# Editing a minibinder against a DUF1934 domain-containing protein

Target sequence: MKKDVRIIVQNIQRYDDYTDKIVTNAIGNYSRSGSSHSVLYRELCAGGHVVENRLIINPEKANLYRTGSIFTEMSFLNGELTESDYITADGDINIKVRTLLYQLKIYDDRIRVELNYDLFLNDKFTSNNALIISIRDIA

Starting binder, 84 residues: DEDEGLSTAQKLLNLIFKAIDAKRKYKKAKKSEKKKKLRKVKKYVKKIEKISPENLSGPFGGSLVESFMQNPKLKKLLKEVLKE

Backbone model:
């Protein structure tokens, strides 16, 4: 894997009576330390705010750090309920994540993560999220 | 009252859950009660709009507020109330 990569996140968000599909397509910076893979990428959110993401991918878990207009640190460990906070300019919201599936597959020219989790905000179920994350060399 | 001491983000999230609950009650209501229940949905949606929220981004893109507010089924229901 080269330093400059493309990251594509396909996120199917399942709410009570509505399903939404969000696709993120960004250029990012890849680095590796042993079995740990790190991707730094930026997103332009609504209102013109930029959020910087650091996605850290390990064989048994993933971590996501978001900074900018919000701050959050989330952990995705298969079969685990993890807790964190969404820190915003308007205050904080408690987050819990129940990871139902985390799978990492490494290919010669790309990394694929399959992630399925339930999201709870202030202890109330919000959505199920099913993701495919593709990280690949810029040709 | 119960919102005292809550941050703006917490108040916004509470309003979103109240709107979700009101929508569920609307869906289950008898035909004669549906208009009343839909007015409650509109009430909470207007309160959400009034706060002018920053996007509460989900962990992997999207906006928690915008995903609820842009729900096509919700938008269609609110148009019915506006005809009043």
């Amino acid at each position: 894997m080269k330093k400059d990569v493309r990251i594509i996140v396909q996120n199917i968000q399942r709410y009570d009576d509505y399903t939404d599909k969000i696709v993120t397509n960004a250029i990012g910076n890849y680095s590796r330390s042993g079995s740990s893979h790190s991707v730094l990428y930026r997103e332009l959110c609504a209102g013109g705010h930029v959020v910087e993401n650091r996605l850290i991918i390990n064989p048994e878990k993933a971590n996501l750090y978001r900074t900018g207009s919000i701050f959050t640190e989330m952990s995705f460990l298969n079969g685990e309920l993890t807790e964190s906070d969404y820190i915003t300019a308007d205050g904080d919201i408690n987050i819990k994540v129940r990871t139902l599936l985390y799978q990492l597959k490494i290919y010669d020219d790309r990394i694929r993560v399959e992630l399925n989790y339930d999201l709870f905000l202030n202890d109330k179920f919000t959505s199920n999220n099913a993701l495919i994350i593709s990280i690949r060399d810029i040709a | 009252d119960e919102d005292e001491g809550l941050s703006t983000a917490q108040k916004l999230l509470n309003l979103i859950f109240k709107a979700i609950d009101a929508k569920r009650k609307y869906k289950k209501a008898k035909k004669s009660e549906k208009k009343k229940k839909l007015r409650k949905v509109k009430k909470y949606v207007k309160k959400i709009e009034k706060i002018s929220p920053e996007n509460l981004s989900g962990p992997f893109g999207g906006s928690l507020v915008e995903s609820f507010m842009q729900n096509p089924k919700l938008k269609k229901l609110l148009k019915e109330v506006l005809k009043e």

The site on this DUF1934 domain-containing protein is mostly strands. Binder F60, on a loop, reaches into a pocket lined by target residues including V9, L64, F76, L115, Y117 and L131. Binder helix 1 runs past target D90, I93, L121 and K124, while helices 3 and 4 meet target Y15, D17 and Y18.

All structures and binding effects here are computed, not measured in a laboratory. Each design is made from, and compared with, the best so far, called the template.

## N71Y

Does N71Y help or harm binding?

Result: Neither, as predicted. Binder N71, in the loop before helix 4, hydrogen-bonds to target D17 and rests against Y18. Tyrosine keeps neither contact. New ones elsewhere, including a salt bridge from binder K27 to target D17, may compensate. The template stays.

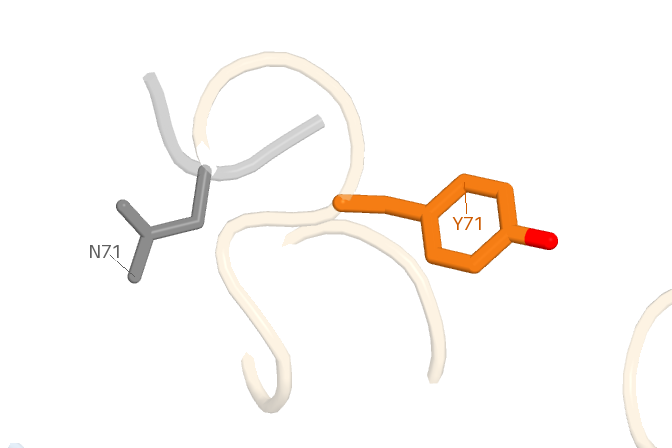
N71Y, with the old binder laid onto the new pose; old side chains are gray, new ones orange and target residues blue, though none is close enough here. The close-ups each come from a single predicted structure, whose polar contacts are dashed; the text counts only contacts that most of the models share.

## I20R/L56I

Is the binder improved by I20R/L56I?

Result: It appears so; predicted binding rises. On helix 1, I20 has no steady partner, whereas the longer, polar arginine hydrogen-bonds to the backbone of target F125 and T126. In the binder's loop, I56 keeps leucine's contact with target I93 and adds Y86. This design alone cannot divide the credit, and both edits enter the template.

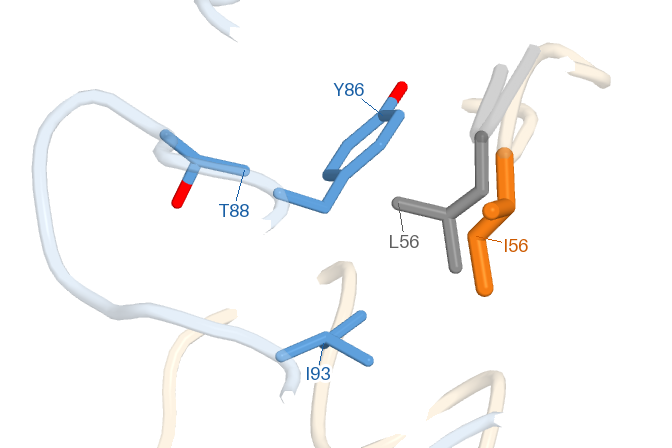
L56I with target Y86, T88 and I93.

## F17W

Does F17W raise binding?

Result: It doesn't; predicted binding is flat. The larger ring on helix 1 still lies against target K124 and also reaches F125, but the extra contact brings no net gain. F17 stays.

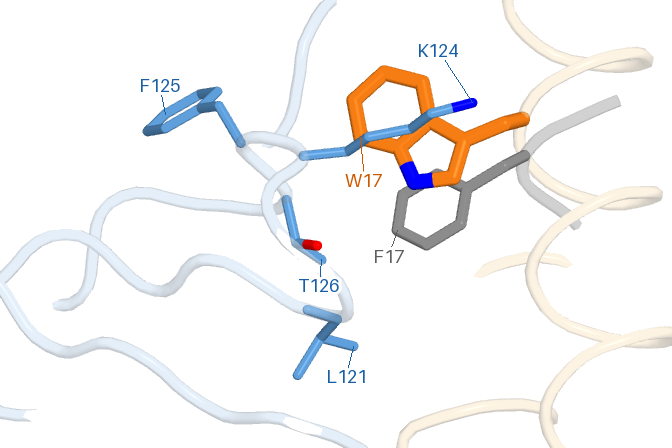
F17W with target L121, K124, F125 and T126.

## S7D/F60E

Does S7D/F60E help or harm?

Result: It harms predicted binding severely. The design has no reliable bound pose, so its contacts are unknown. Glutamate replaces the ring in the hydrophobic pocket, where burying a charge is probably costly. Aspartate replaces a loop serine touching target D90 and might be repelled. Both edits are dropped.

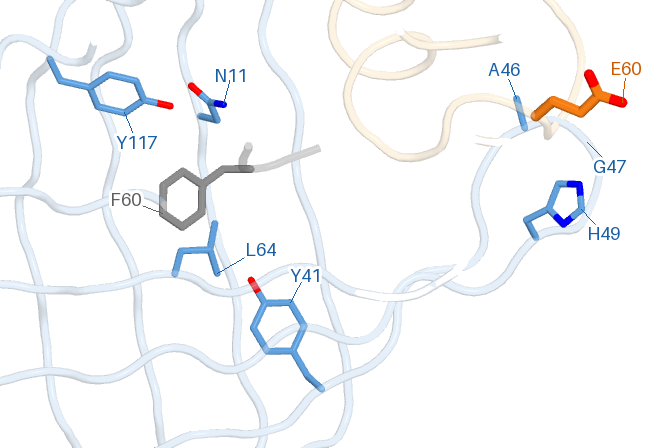
F60E, laid onto the earlier design's pose, with target residues including N11, Y41, L64 and Y117.

## R20V

Is the binder improved by R20V?

Result: It appears not; computed binding worsens. Valine's short side chain cannot hydrogen-bond, and helix 1 loses its link to the backbone of target F125 and T126. This single edit suggests that the arginine contributes in its own right, and R20 stays.

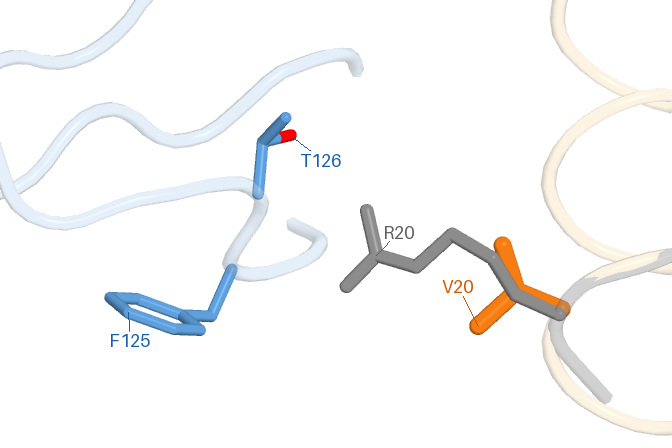
R20V with target F125 and T126.

## S57E

Does S57E raise binding?

Result: It does, in the prediction. This loop position gives up serine's hydrogen bond to target R66, keeps its backbone bond to target Y86 and now lies against C45. Glutamate's longer reach may be the benefit, and its charge may suit the nearby arginine, although no salt bridge appears. E57 joins the template.

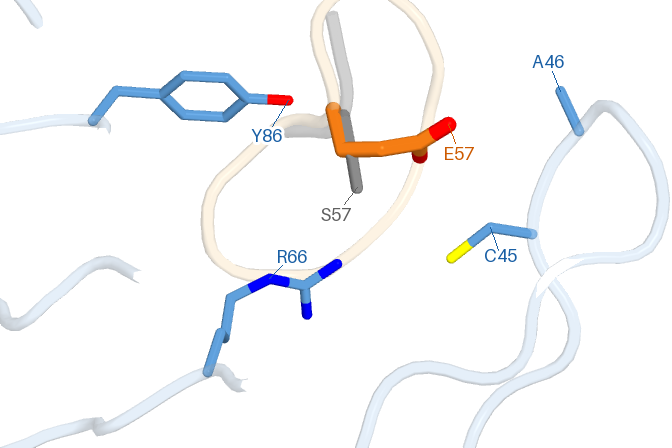
S57E with target C45, A46, R66 and Y86.

## L13I/Q70L/P72Y

Does L13I/Q70L/P72Y help or harm?

Result: It harms modelled binding. On helix 1, I13 still touches target I93 and L121 but loses N122. Binder Q70 on helix 3 grazes target Y18 and P72 on helix 4 rests against it, but neither replacement holds a steady contact. Any of these losses could matter, and the template is unchanged.

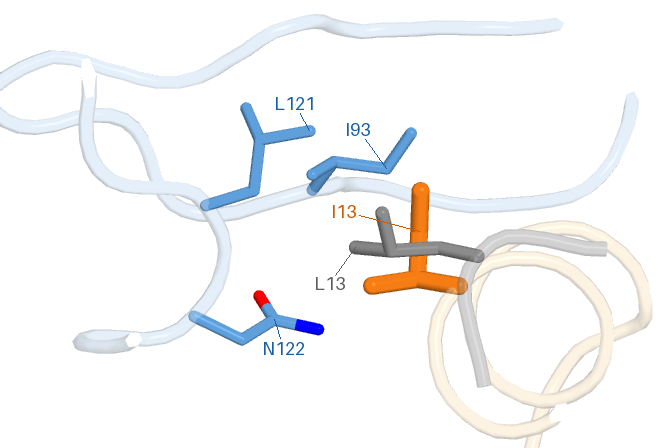
L13I with target I93, L121 and N122.

## F17L/S67M

Is the binder improved by F17L/S67M?

Result: It appears not; predicted binding worsens greatly. Leucine on helix 1 keeps the contact with target K124. On helix 3, serine's hydrogen bonds to target Y15 and D20 give way to methionine lying against Q13 and Y15, with a backbone bond to Y15. Bulk may suit this polar patch poorly, or the lost aromatic ring may matter. Neither edit is kept.

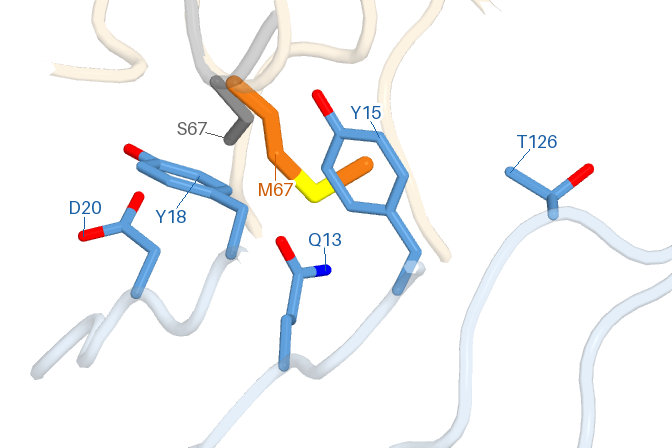
S67M with target Q13, Y15, Y18, D20 and T126.

## R20I

Does R20I raise binding?

Result: It doesn't; it sharply lowers predicted binding. In this template, binder R20 forms a salt bridge with target D16 as well as bonding to the F125 and T126 backbone. Isoleucine, like valine, makes no steady contact, which suggests that this spot needs a long hydrogen-bond donor. R20 stays.

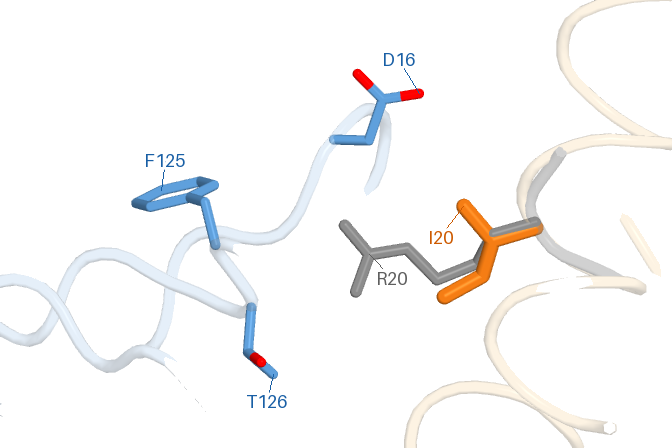
R20I with target D16, F125 and T126.

## F60W

Does F60W help or harm?

Result: It harms computed binding badly. Tryptophan keeps part of the pocket packing and adds a hydrogen bond to target Y117, but loses target V9, L115 and I133 and the backbone bond to N11. The larger ring probably cannot seat as phenylalanine does, so being aromatic is not enough. F60 stays.

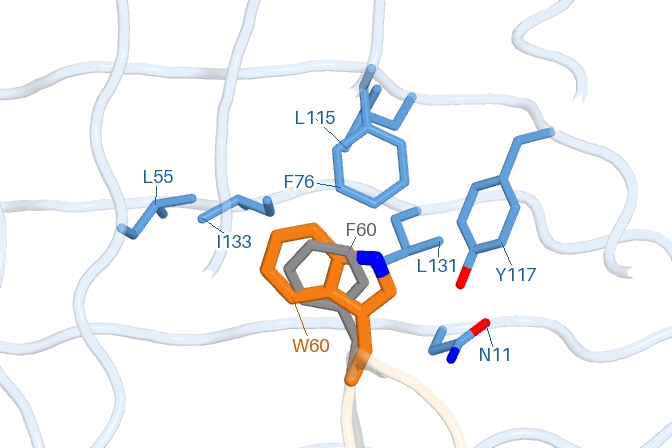
F60W with target N11, L55, F76, L115, Y117, L131 and I133.

## G58L

Is the binder improved by G58L?

Result: It appears so; modelled binding strengthens. Glycine only brushes target R66, whereas L58 makes a backbone hydrogen bond to it. Binder E57 gains such a bond as P59 loses one, and F60 picks up target L55. The leucine side chain shows no packing of its own, so it may work by restricting a flexible loop. L58 is carried forward.

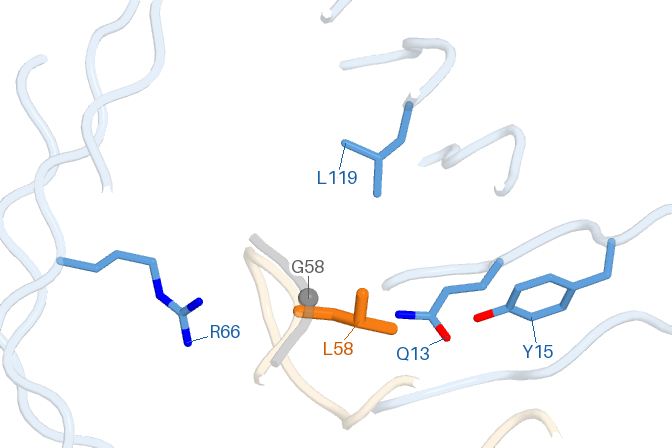
G58L with target Q13, Y15, R66 and L119.

## I51V

Does I51V raise binding?

Result: It doesn't; computed binding is level. Neither side chain at this loop position holds a target contact, so trimming a methyl group probably matters little. I51 stays.

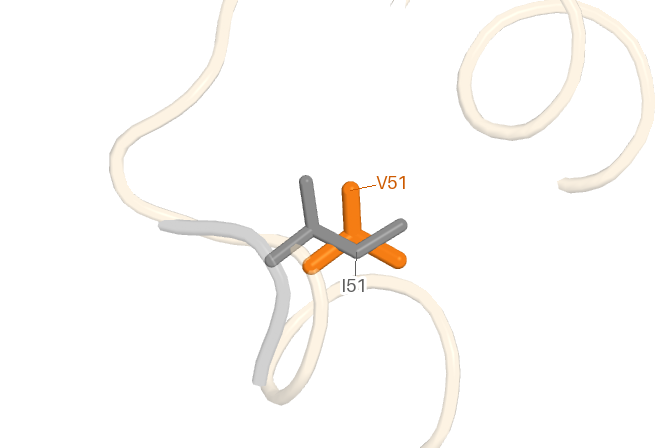
I51V, with no target residue close enough to draw.

## A9E/E57F

Does A9E/E57F help or harm?

Result: Neither, really, in the prediction. On helix 1, A9 grazes target T88 and I93, while glutamate settles against T88. In the loop, F57 keeps target C45 and the backbone bonds to R66 and Y86, adding A46 and H49. Unless the edits offset each other, binder position 57 does not seem to need a charge. Neither is kept.

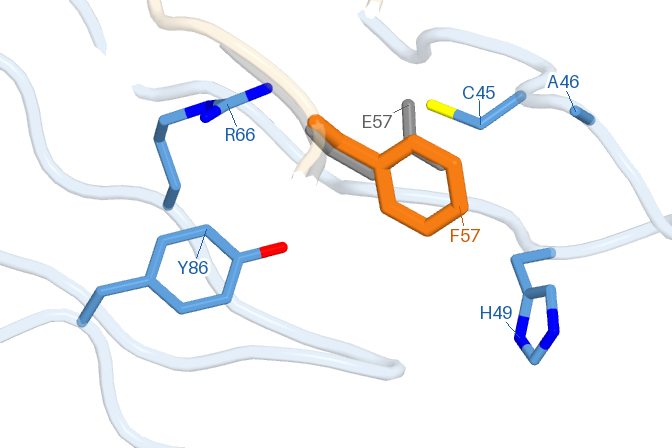
E57F with target C45, A46, H49, R66 and Y86.

## T8N/P53A/N55D

Is the binder improved by T8N/P53A/N55D?

Result: It appears so; predicted binding increases. At the start of helix 1, T8 only skims target D90, whereas N8 and its neighbour A9 both make backbone-to-backbone hydrogen bonds with it. In the binder's loop, A53 gains a contact with D90 that proline lacks, and position 55 still just grazes target Y86.

A closer fit around D90 may explain the gain, even as binder S67 loses its bonds to target Q13 and Y15. No edit can be singled out, and all three enter the template.

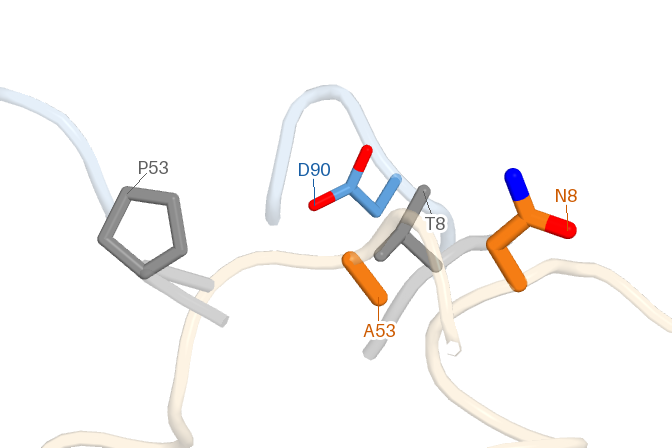
T8N and P53A with target D90.

## E54K

Does E54K raise binding?

Result: It doesn't; expected binding is about the same. This loop residue bonds to target D90 through its backbone before and after, which may be why reversing its charge is tolerated. E54 stays.

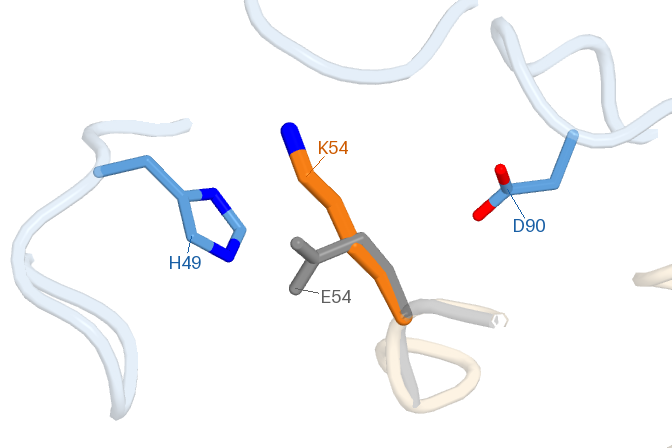
E54K with target H49 and D90.

## L77I

Does L77I help or harm?

Result: Neither, as modelled. This helix 4 position has no steady target contact in either form. Binder K27 gains a salt bridge to target D17 and binder S67 a hydrogen bond to target Y15, without net benefit. L77 stays.

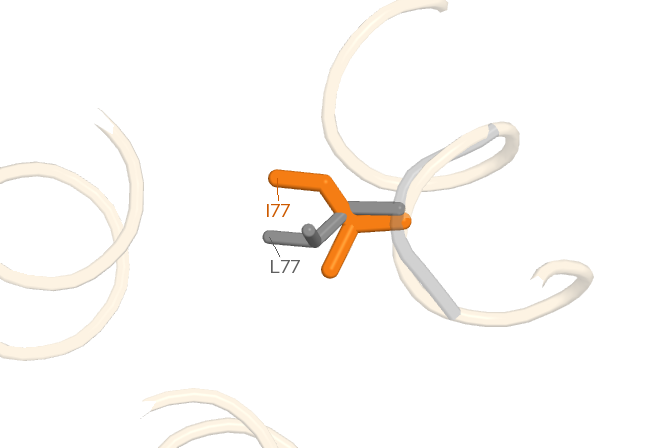
L77I, with no target residue near enough to show.

## K43Y

Is the binder improved by K43Y?

Result: It appears not; predicted binding hardly changes. On helix 2, neither lysine nor tyrosine engages the target, and the template stands.

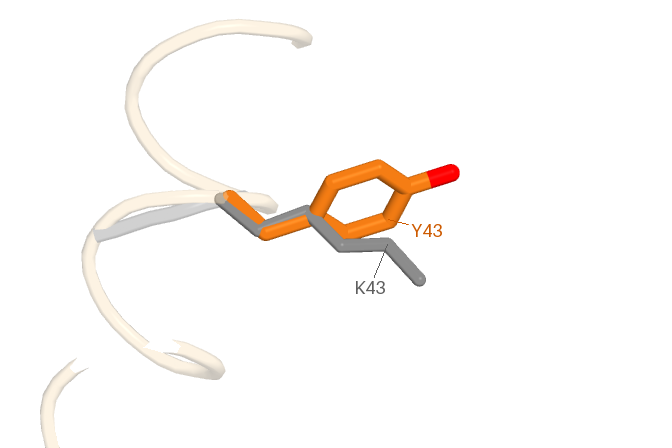
K43Y, with no target residue within drawing range.

## L82K

Does L82K raise binding?

Result: It doesn't; modelled binding is flat. Near the binder's C-terminus, the new charge finds no steady target partner, just as leucine finds none. L82 stays.

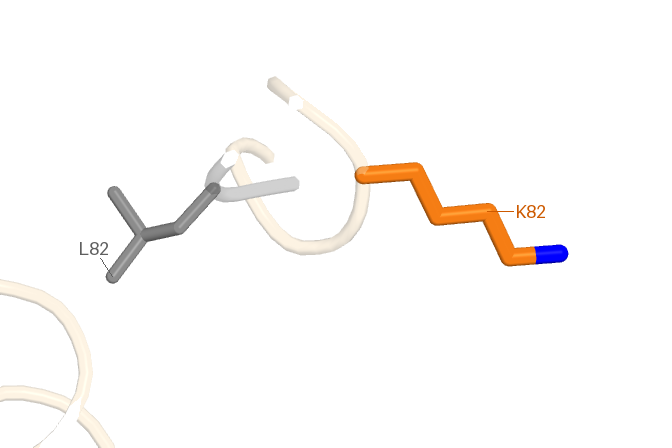
L82K, with the old binder laid onto the new pose and no target residue close enough to draw.

## A53Y/E57A/F60D

Does A53Y/E57A/F60D help or harm?

Result: It harms predicted binding greatly. All three edits lie in the binder's loop. Y53 only brushes target D90, and A57 keeps its backbone bond to target Y86 but loses C45 and R66. D60 retains the backbone bond to target N11, touches M74 and Y117, and hydrogen-bonds to Y117 and N129, yet gives up most of the hydrophobic pocket. That loss is a likely cause, given the other F60 variants, though it is not isolated here. All three edits are dropped.

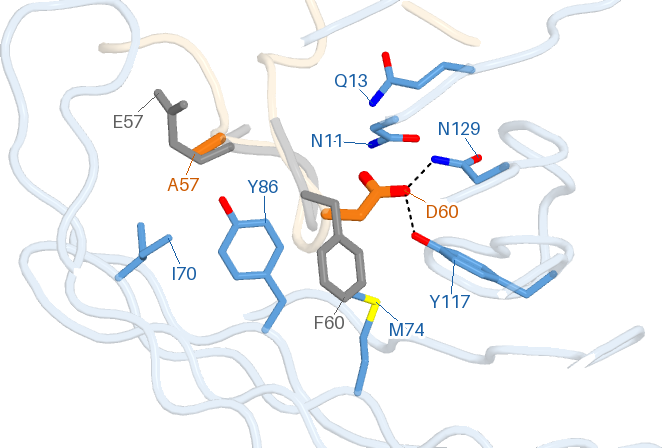
F60D and E57A with target N11, Q13, I70, M74, Y86, Y117 and N129.

## The final design

The best design carries T8N/I20R/P53A/N55D/L56I/S57E/G58L. It is predicted to bind far better than the start, and its interface is modelled with confidence.

Final sequence: DEDEGLSNAQKLLNLIFKARDAKRKYKKAKKSEKKKKLRKVKKYVKKIEKISAEDIELPFGGSLVESFMQNPKLKKLLKEVLKE

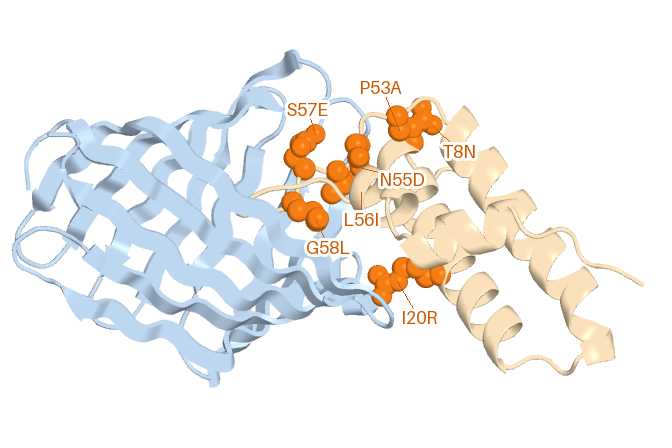
The final complex, with the target pale blue, the binder pale orange and side chains that differ from the start as orange spheres.

## What this target wants

The predictions favor phenylalanine at binder position 60, filling the hydrophobic pocket. Tryptophan there does far worse, as do both designs that include an acid at that position. At binder position 20 they favor arginine, which reaches the target backbone at T126, over valine or isoleucine.

In the binder's loop, they favor leucine over glycine at 58 and glutamate over serine at 57, where reach may matter more than charge. The backbone here bonds to target R66 and Y86. Binder I56 against target Y86 and I93, and binder N8 and A53 around target D90, are favored only as parts of combined edits.

The predictions also support keeping binder L13 and F17 against the target's L121 to K124 stretch, a small S67 beside target Y15, and P72 against target Y18, although the losses there come from grouped edits. Changes at binder positions 43, 51, 77 and 82, which hold no target contact, offer no predicted gain.